Antibody Fv variants against a protein-tyrosine-phosphatase

Target, a protein-tyrosine-phosphatase from Gammaproteobacteria: MFHNILTICIGNICRSPSAERILQKFLPLKNITSAGIGALVDKGIEQHAAQLLATNNFNAENHKARQVSSNIINDAELILVMEKQHQQILMQKYPAASGKIMLLGKWNSEEEIPDPYKKSQQAFDHAFMQIEKNCEAWAEKLK

Starting Fv: VH: QVQLVQSGAEVKKPGASVKVSCKAFGYTFTFFQIHWVRQAPGQGLEWVGWIRPIDGRTNYAQKFQGRVTMTRDTSISTAYMELSRLRSDDTAVYYCARNGAGSFGLAIWGQGTMVTVSS VL: DIQMTQSPSSVSASVGDRVTIACRASESVSNYLNWYQQRPGKAPQLLIYAASKLQSGVPSRFSGSGSGTDFTLTINSLQPEDFATYYCQQNFRSSLTFGGGTKLEIK

A model of the two together, with the target as the first chain:
């Protein structure tokens, strides 16, 4: 029974905060946070990602990007990452956490969610739709 | 200027269907969900559902599940709401609405379409 | 569905008065709470989103506060154009719900 859930991408401004806000709304009794492997510390959600959250009825306000740390990892019971590379980096750096690190895309053929940062609006749209669909799948498993 | 323009008033008999249109102007239609909200005479606001124009995904209030169908035609930037098996308590003004830019509140509203269901 | 209860159902007030309207959710909606104004014969207009964020173009005499289950809309120094019905609305769950409305009338 997972209560503390952590979403992780690289910068913590596009993918992981989107997953955080979507999961928070779907799983309101759980504690859901996000962090980045190479975070743009203290930045809010990236403009295109924030627009997509808002228009799809998710809160994009008051995000402050933060760097992943051993304390953040240890507090999490389940860690959801965007890419297999993220999983590998975190397992090498935090080997005791290996058993709780999973892909956000686990329930949809282990699909990876590409980084839309500094790419087209279509890249943001596609990443958002993947994140939303995979968050819905996780919410069904975790309720 | 951003604007939602709805089709005209309808008078229907019980058991019929009605299809209301909502045409979007002044923005990229596929970037925003379109919500439908109704208001019976002298009553409050009631959410019917939304459609996401980019992929056509819908979400309906439980009360309308099985009677409402929302569709869109992205080539003419138009959303539709069809309500079937009408009854007298479906008499209402039907609004379409869209989020504000950067907010999840419904900032842009159509003018409303009066649907009257009477025998 | 989350039940949204507004109080009072109606209020009479004078120009210049301070008016508060309460909205209570049957379960936490976090800050996913919006306030709308509807003048007679018009479509609703967004006033406040995210519990406390003022929509662009809305006068600063309007303010919102609260989180979780208990929310308040405040109108400072009531103006003649503020006669309307006010609705709260949550969009925390997949099914959006409105409060029953509060009708504000001039004394």
């Amino acid at each position: 029974m997972f209560h503390n859930i952590l979403t992780i991408c690289i910068g913590n401004i596009c993918r992981s905060p989107s997953a955080e806000r979507i999961l928070q709304k779907f799983l309101p009794l759980k504690n859901i946070t996000s962090a980045g492997i190479g975070a743009l510390v203290d930045k809010g959600i990236e403009q295109h990602a924030a627009q997509l959250l808002a228009t799809n009825n998710f809160n994009a306000e008051n995000h402050k990007a933060r760097q992943v740390s051993s304390n953040i990892i240890n507090d999490a019971e389940l860690i959801l990452v965007m890419e297999k590379q993220h999983q590998q980096i975190l397992m090498q750096k935090y080997p005791a956490a290996s058993g709780k690190i999973m892909l956000l895309g686990k329930w949809n053929s282990e699909e990876e969610i590409p980084d839309p940062y500094k790419k087209s609006q279509q890249a943001f749209d596609h990443a958002f739709m993947q994140i939303e669909k995979n968050c819905e799948a996780w919410a069904e498993k975790l309720k | 200027q951003v604007q939602l323009v709805q089709s005209g008033a309808e008078v229907k008999k019980p058991g019929a269907s009605v299809k209301v249109s909502c045409k979007a102007f002044g923005y990229t239609f596929t970037f925003f969900q379109i919500h439908w909200v109704r208001q019976a005479p002298g009553q409050g606001l009631e959410w019917v559902g939304w459609i996401r124009p980019i992929d056509g995904r819908t979400n309906y209030a439980q009360k309308f599940q099985g009677r409402v169908t929302m569709t869109r035609d992205t080539s003419i930037s138009t959303a539709y709401m069809e309500l079937s098996r009408l009854r007298s308590d479906d008499t209402a003004v039907y609004y379409c609405a869209r989020n504000g830019a950067g907010s999840f509140g419904l900032a842009i509203w159509g003018q409303g379409t009066m649907v009257t269901v009477s025998s | 569905d989350i039940q949204m209860t507004q109080s009072p159902s109606s209020v009479s007030a004078s120009v210049g008065d301070r008016v508060t309207i309460a909205c209570r959710a049957s379960e936490s909606v976090s800050n996913y709470l919006n306030w709308y104004q509807q003048r007679p014969g018009k479509a609703p207009q967004l006033l406040i989103y995210a519990a406390s964020k003022l929509q662009s173009g809305v006068p600063s005499r309007f303010s919102g506060s609260g989180s979780g289950t208990d929310f308040t809309l405040t109108i400072n120094s009531l103006q003649p154009e503020d006669f309307a019905t006010y609705y709260c609305q949550q969009n925390f769950r997949s099914s959006l719900t409105f409060g029953g409305g509060t009708k504000l009338e001039i004394k």

The site centres on target residues Ala54 to Glu61, where a helix runs into a loop. The antibody's heavy chain (HC) meets Thr55, Asn56 and Asn57 and extends to Met129, Glu132 and Glu136, while its light chain (LC) covers Lys25, Pro28, Phe58, Asn59 and Glu61. Antibody residues carry a chain label, and numbering is sequential along each chain. All structures and binding effects here are computed predictions, not experimental measurements. Each candidate is built from and compared with the running best, initially the starting Fv.

HC S103I replaces a CDR-H3 serine that only grazes target Ala54. The candidate is inferior by the score and is dropped. Its bound arrangement is too uncertain to assign contacts, but a branched, nonpolar side chain may be a poor match for this edge of the interface.

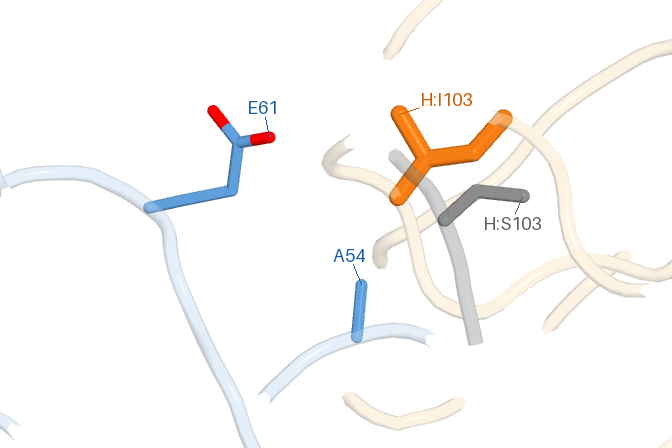
HC S103I near target Ala54 and Glu61, with the old side chain in gray, the new one in orange and target residues in blue. Each close-up shows one of several predicted models, with close polar atoms joined by dashes; the text goes by what most predictions agree on, which may be fewer bonds.

HC F104Y adds a hydroxyl to the neighbouring ring, which rests against target Asn57 and Asn59. By the score, the result is inferior to the starting Fv. No dependable model of the complex emerges; possibly the hydroxyl finds neither room nor a hydrogen-bond partner against the target loop.

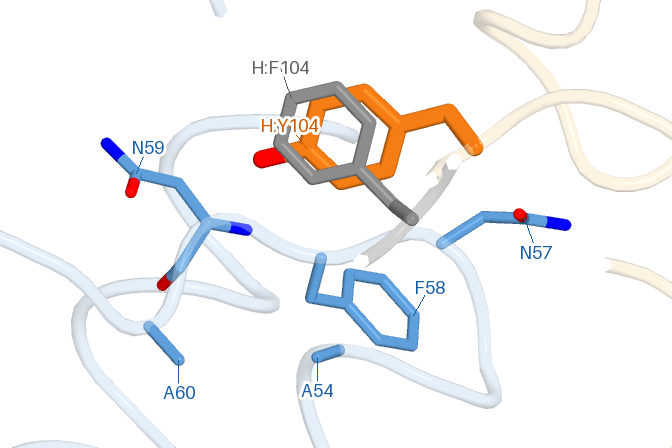
HC F104Y with target Ala54 and the stretch from Asn57 to Ala60.

In CDR-L3, LC F92L changes a phenylalanine lying against target Lys25 and Pro28. Leucine proves inferior, so phenylalanine stays. The new contacts cannot be placed reliably, although a flat ring plausibly covers the proline and the aliphatic part of the lysine better than a smaller, branched group does.

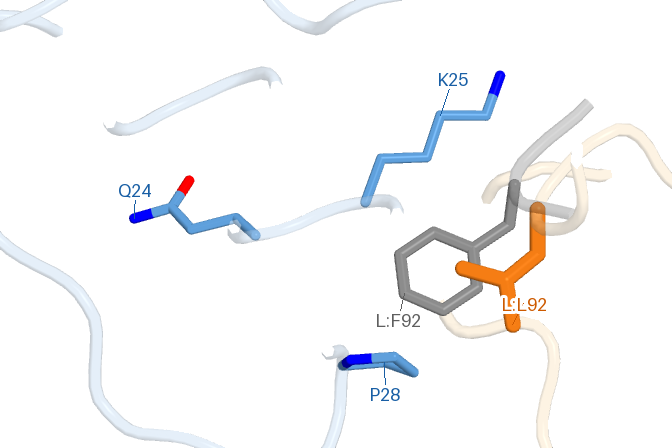
LC F92L beside target Gln24, Lys25 and Pro28.

HC S103D puts an acid in place of the serine that skims target Ala54. The score ranks it inferior, and the starting Fv remains the running best. The modelled pose is uncertain. A negative charge may be unwelcome with target Glu61 nearby.

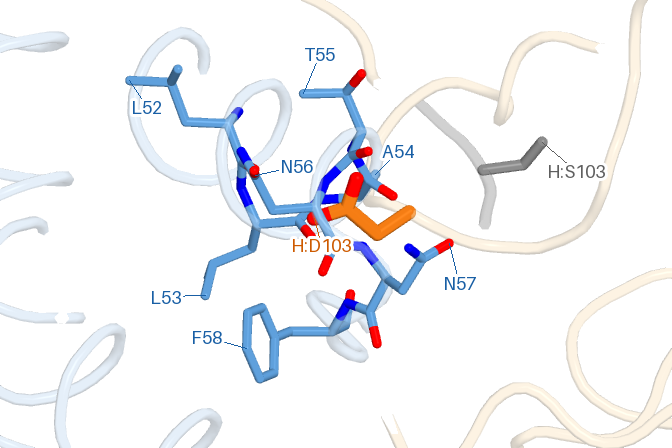
HC S103D laid onto the starting design's pose, with target residues Leu52 to Phe58.

HC F31T alters a CDR-H1 phenylalanine that leans on target Gln121 and hydrogen-bonds through its backbone to Thr55. This candidate is far superior by the score and becomes the running best. HC Thr31 keeps the Gln121 contact but not the backbone bond. Elsewhere, HC Asn99 gains a hydrogen bond to target Thr55, HC Phe104 reaches Phe58, and LC Tyr49 settles against Glu61. These scattered gains suggest that removing the bulky ring lets the whole Fv seat better.

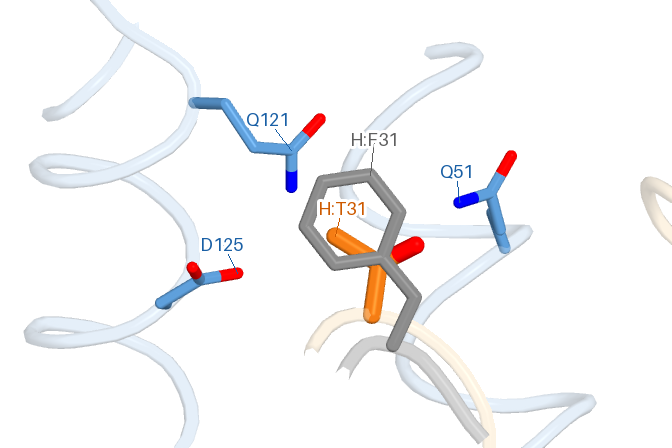
HC F31T with target Gln51, Gln121 and Asp125.

With HC Thr31 carried forward, HC D55Y replaces a CDR-H2 aspartate in contact with target Met129. The mutation is far inferior and is discarded. The complex is not modelled with confidence. Aromatic rings often pair well with methionine, but this one may be too large for the space.

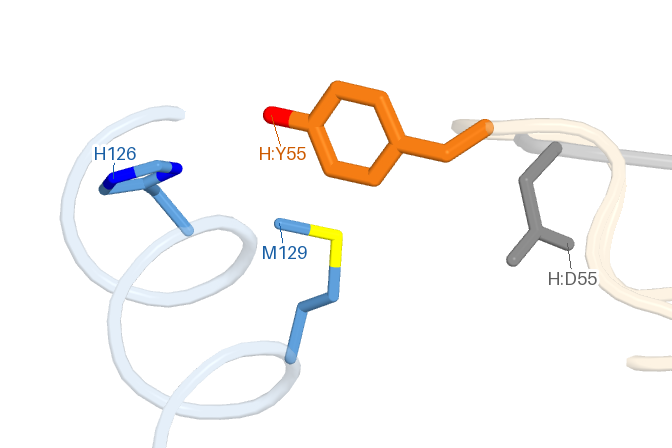
HC D55Y near target His126 and Met129.

LC K53N shortens a CDR-L2 lysine that lies along target Glu61 and hydrogen-bonds to Asn62. The score is essentially unchanged, and the running best keeps its lysine. LC Asn53 only brushes Glu61, and HC Asp55 loses its contact with target Met129. Neither that contact nor the lysine's charge and reach appears to add much to predicted binding.

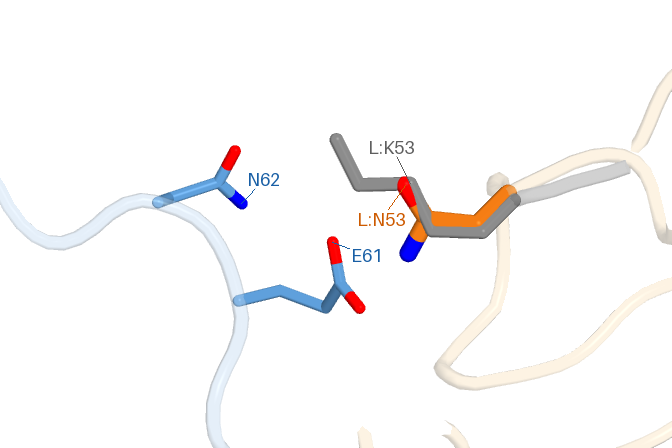
LC K53N beside target Glu61 and Asn62.

HC N99Q adds a methylene to the CDR-H3 asparagine that both touches and hydrogen-bonds to target Thr55. The outcome is far inferior by the score. HC Gln99 still touches Thr55 but bonds instead to target Asn57 and the Ala54 backbone. HC Phe32 gains contact with Thr55, whereas HC Gln33 loses its packing and backbone bond there and HC Thr31 leaves target Gln121. The longer amide seems to disturb a closely fitted network around Thr55.

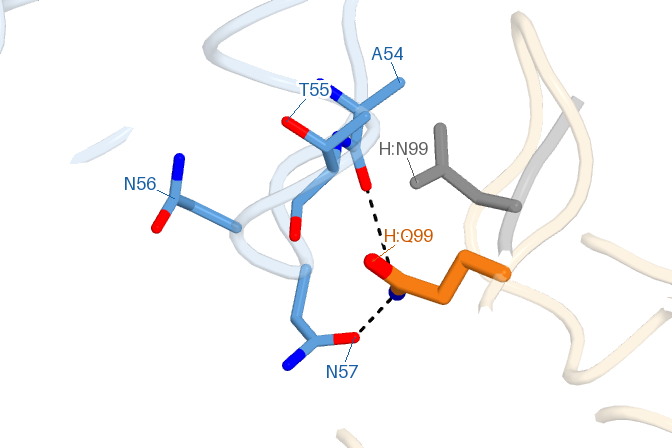
HC N99Q with target Ala54, Thr55, Asn56 and Asn57.

HC H35T exchanges a CDR-H1 histidine that has only marginal contact with target Asn57. Against the running best, it is far inferior. HC Thr35 makes no consistent target contact, yet the interface shifts. HC Gln33 gives up its packing and backbone bond at target Thr55, which HC Thr31 and Phe32 now engage; HC Thr31 leaves Gln121, and HC Asn99 bonds to the Ala54 backbone. The histidine probably acts indirectly, supporting the loops that hold this helix end.

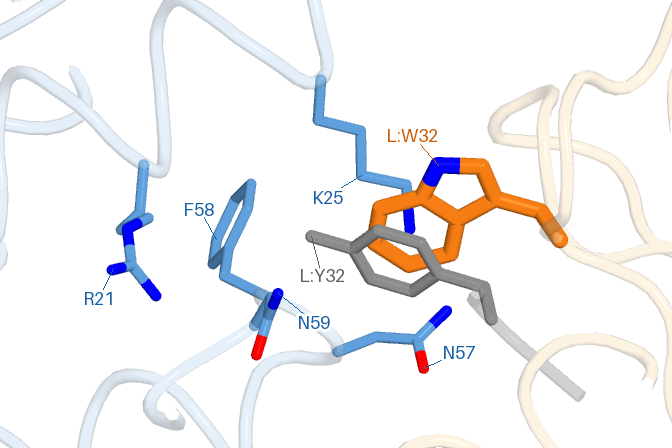
HC H35T and target Asn57.

LC Y32W enlarges a CDR-L1 tyrosine that nestles among target Lys25, Phe58 and Asn59 and hydrogen-bonds to the Asn59 backbone. Tryptophan is far inferior by the score. No reliable pose is obtained, but the indole is wider and is unlikely to reproduce the geometry of the tyrosine's bond.

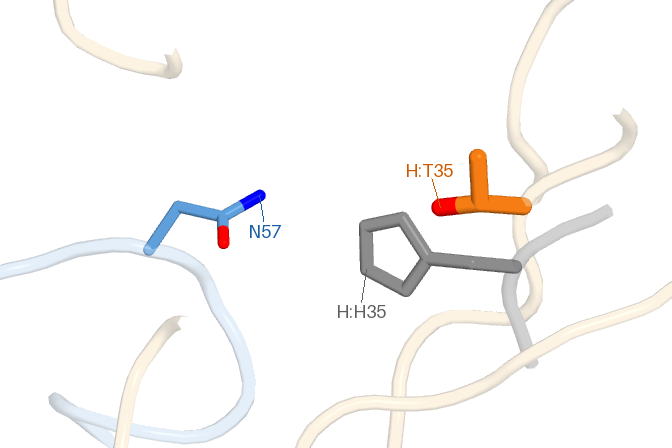
LC Y32W among target Arg21, Lys25, Asn57, Phe58 and Asn59.

LC Y32F keeps the ring that meets target Lys25, Phe58 and Asn59 and removes only its hydroxyl. This candidate is also far inferior, and tyrosine is retained. Its contacts are unresolved. Taken together, the two substitutions suggest that an aromatic ring is not enough here and that the bond to the Asn59 backbone matters.

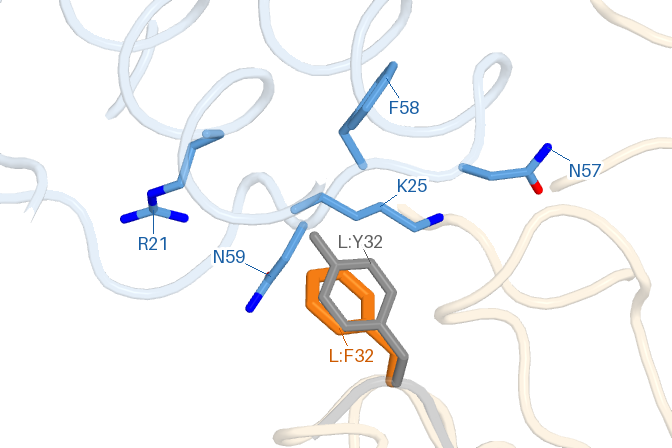
LC Y32F laid onto the earlier design's pose, with target Arg21, Lys25 and Asn57 to Asn59.

LC N91S trims a CDR-L3 asparagine whose backbone hydrogen-bonds to target Lys25. By the score, serine is far inferior. The Fv has no well-defined placement, and the original contact does not explain the loss, since serine offers the same backbone. The asparagine side chain may help hold the loop in shape.

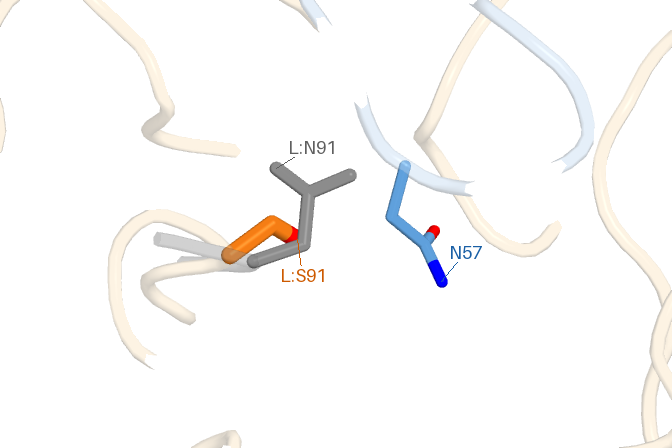
LC N91S near target Asn57.

HC G102Y introduces a ring at a CDR-H3 glycine that lightly touches target Gln51, Ala54 and Glu61. The candidate is superior by the score and takes over as the running best. HC Tyr102 lies against target Gln47, Ala50 and Gln51 and hydrogen-bonds to Gln47. HC Thr31 moves from target Gln121 to Gln51 and, along with HC Phe32, engages Thr55, while HC Asn99 and the HC Gln33 backbone lose their bonds to it. The benefit likely comes from covering helix surface that glycine cannot reach.

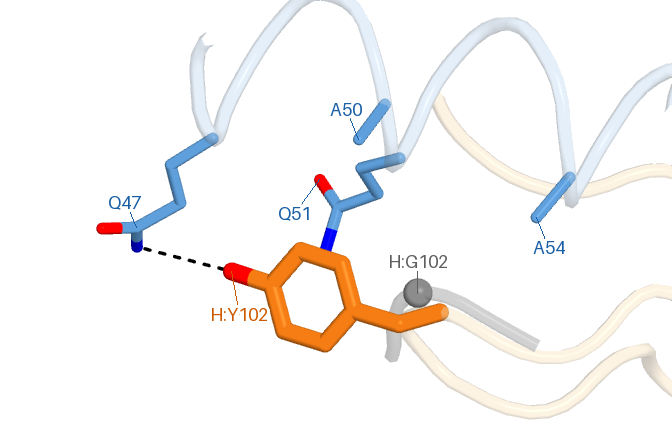
HC G102Y with target Gln47, Ala50, Gln51 and Ala54.

In the design carrying HC Thr31 and Tyr102, HC S103N replaces the serine that sits at the fringe of target Ala54. Asparagine is superior and is carried forward. HC Asn103 itself only skims target Ala54 and Glu61. However, HC Asn99 and the HC Gln33 backbone regain their bonds to Thr55, and the HC Ala101 backbone bonds to Gln51. In exchange, HC Thr31 and Phe32 release Thr55, and HC Tyr102 leaves Ala50. A neutral amide may favor a useful loop conformation where isoleucine and aspartate do not, though those were tested in the starting Fv.

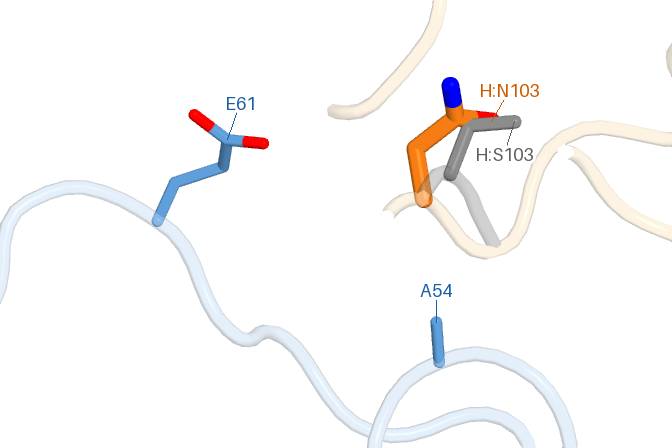
HC S103N beside target Ala54 and Glu61.

HC Q33H changes a CDR-H1 glutamine that presses on target Thr55 and hydrogen-bonds to Thr55, Asn56 and Asn57. The two designs are about level by the score, so the running best stands. HC His33 preserves the bonds to Thr55 and Asn56 and packs against both, while LC Asn91 picks up a bond to Asn57. HC Asp55 loses target Met129, and HC Ala101 loses its bond to Gln51. Histidine apparently fills much the same polar role as glutamine.

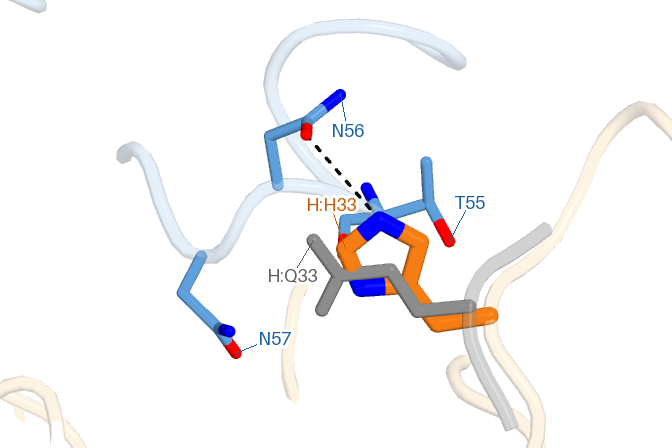
HC Q33H with target Thr55, Asn56 and Asn57.

The best design overall is HC F31T+G102Y+S103N, which is far superior to the starting Fv by the score and has a confidently predicted interface.

Its sequence: VH: QVQLVQSGAEVKKPGASVKVSCKAFGYTFTTFQIHWVRQAPGQGLEWVGWIRPIDGRTNYAQKFQGRVTMTRDTSISTAYMELSRLRSDDTAVYYCARNGAYNFGLAIWGQGTMVTVSS VL: DIQMTQSPSSVSASVGDRVTIACRASESVSNYLNWYQQRPGKAPQLLIYAASKLQSGVPSRFSGSGSGTDFTLTINSLQPEDFATYYCQQNFRSSLTFGGGTKLEIK

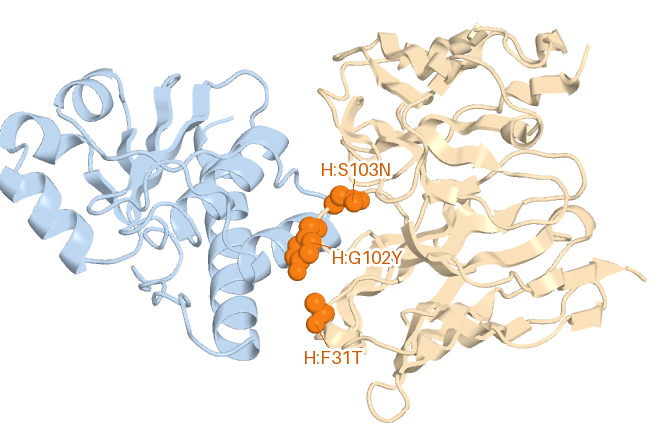
The whole final complex, with the target in pale blue, the Fv in pale orange and the side chains of HC F31T+G102Y+S103N as orange spheres.

For this target, the predictions favor a closely fitted polar centre flanked by aromatic rings. Target Thr55 to Asn57 is best met by glutamine or histidine at HC 33 and asparagine at HC 99. Around that centre, HC Phe104 covers target Asn57 to Asn59, LC Tyr32 supplies both a ring and a bond to the Asn59 backbone, LC Phe92 covers Lys25 and Pro28, and HC Tyr102 extends onto Gln47 and Gln51. The smaller threonine is preferred to phenylalanine at HC 31, and a neutral amide is preferred at HC 103. HC Arg52 and Arg57 form modelled salt bridges with target Glu132 and Glu136, although no candidate tests them, and LC 53 accepts lysine or asparagine.

The predictions disfavor lengthening HC Asn99, placing tyrosine at HC 55 or 104, using isoleucine or aspartate at HC 103, and exchanging the rings at LC 32 and 92. They also favor keeping HC His35 and LC Asn91, whose side chains make little contact with the target but appear to support the loops that do.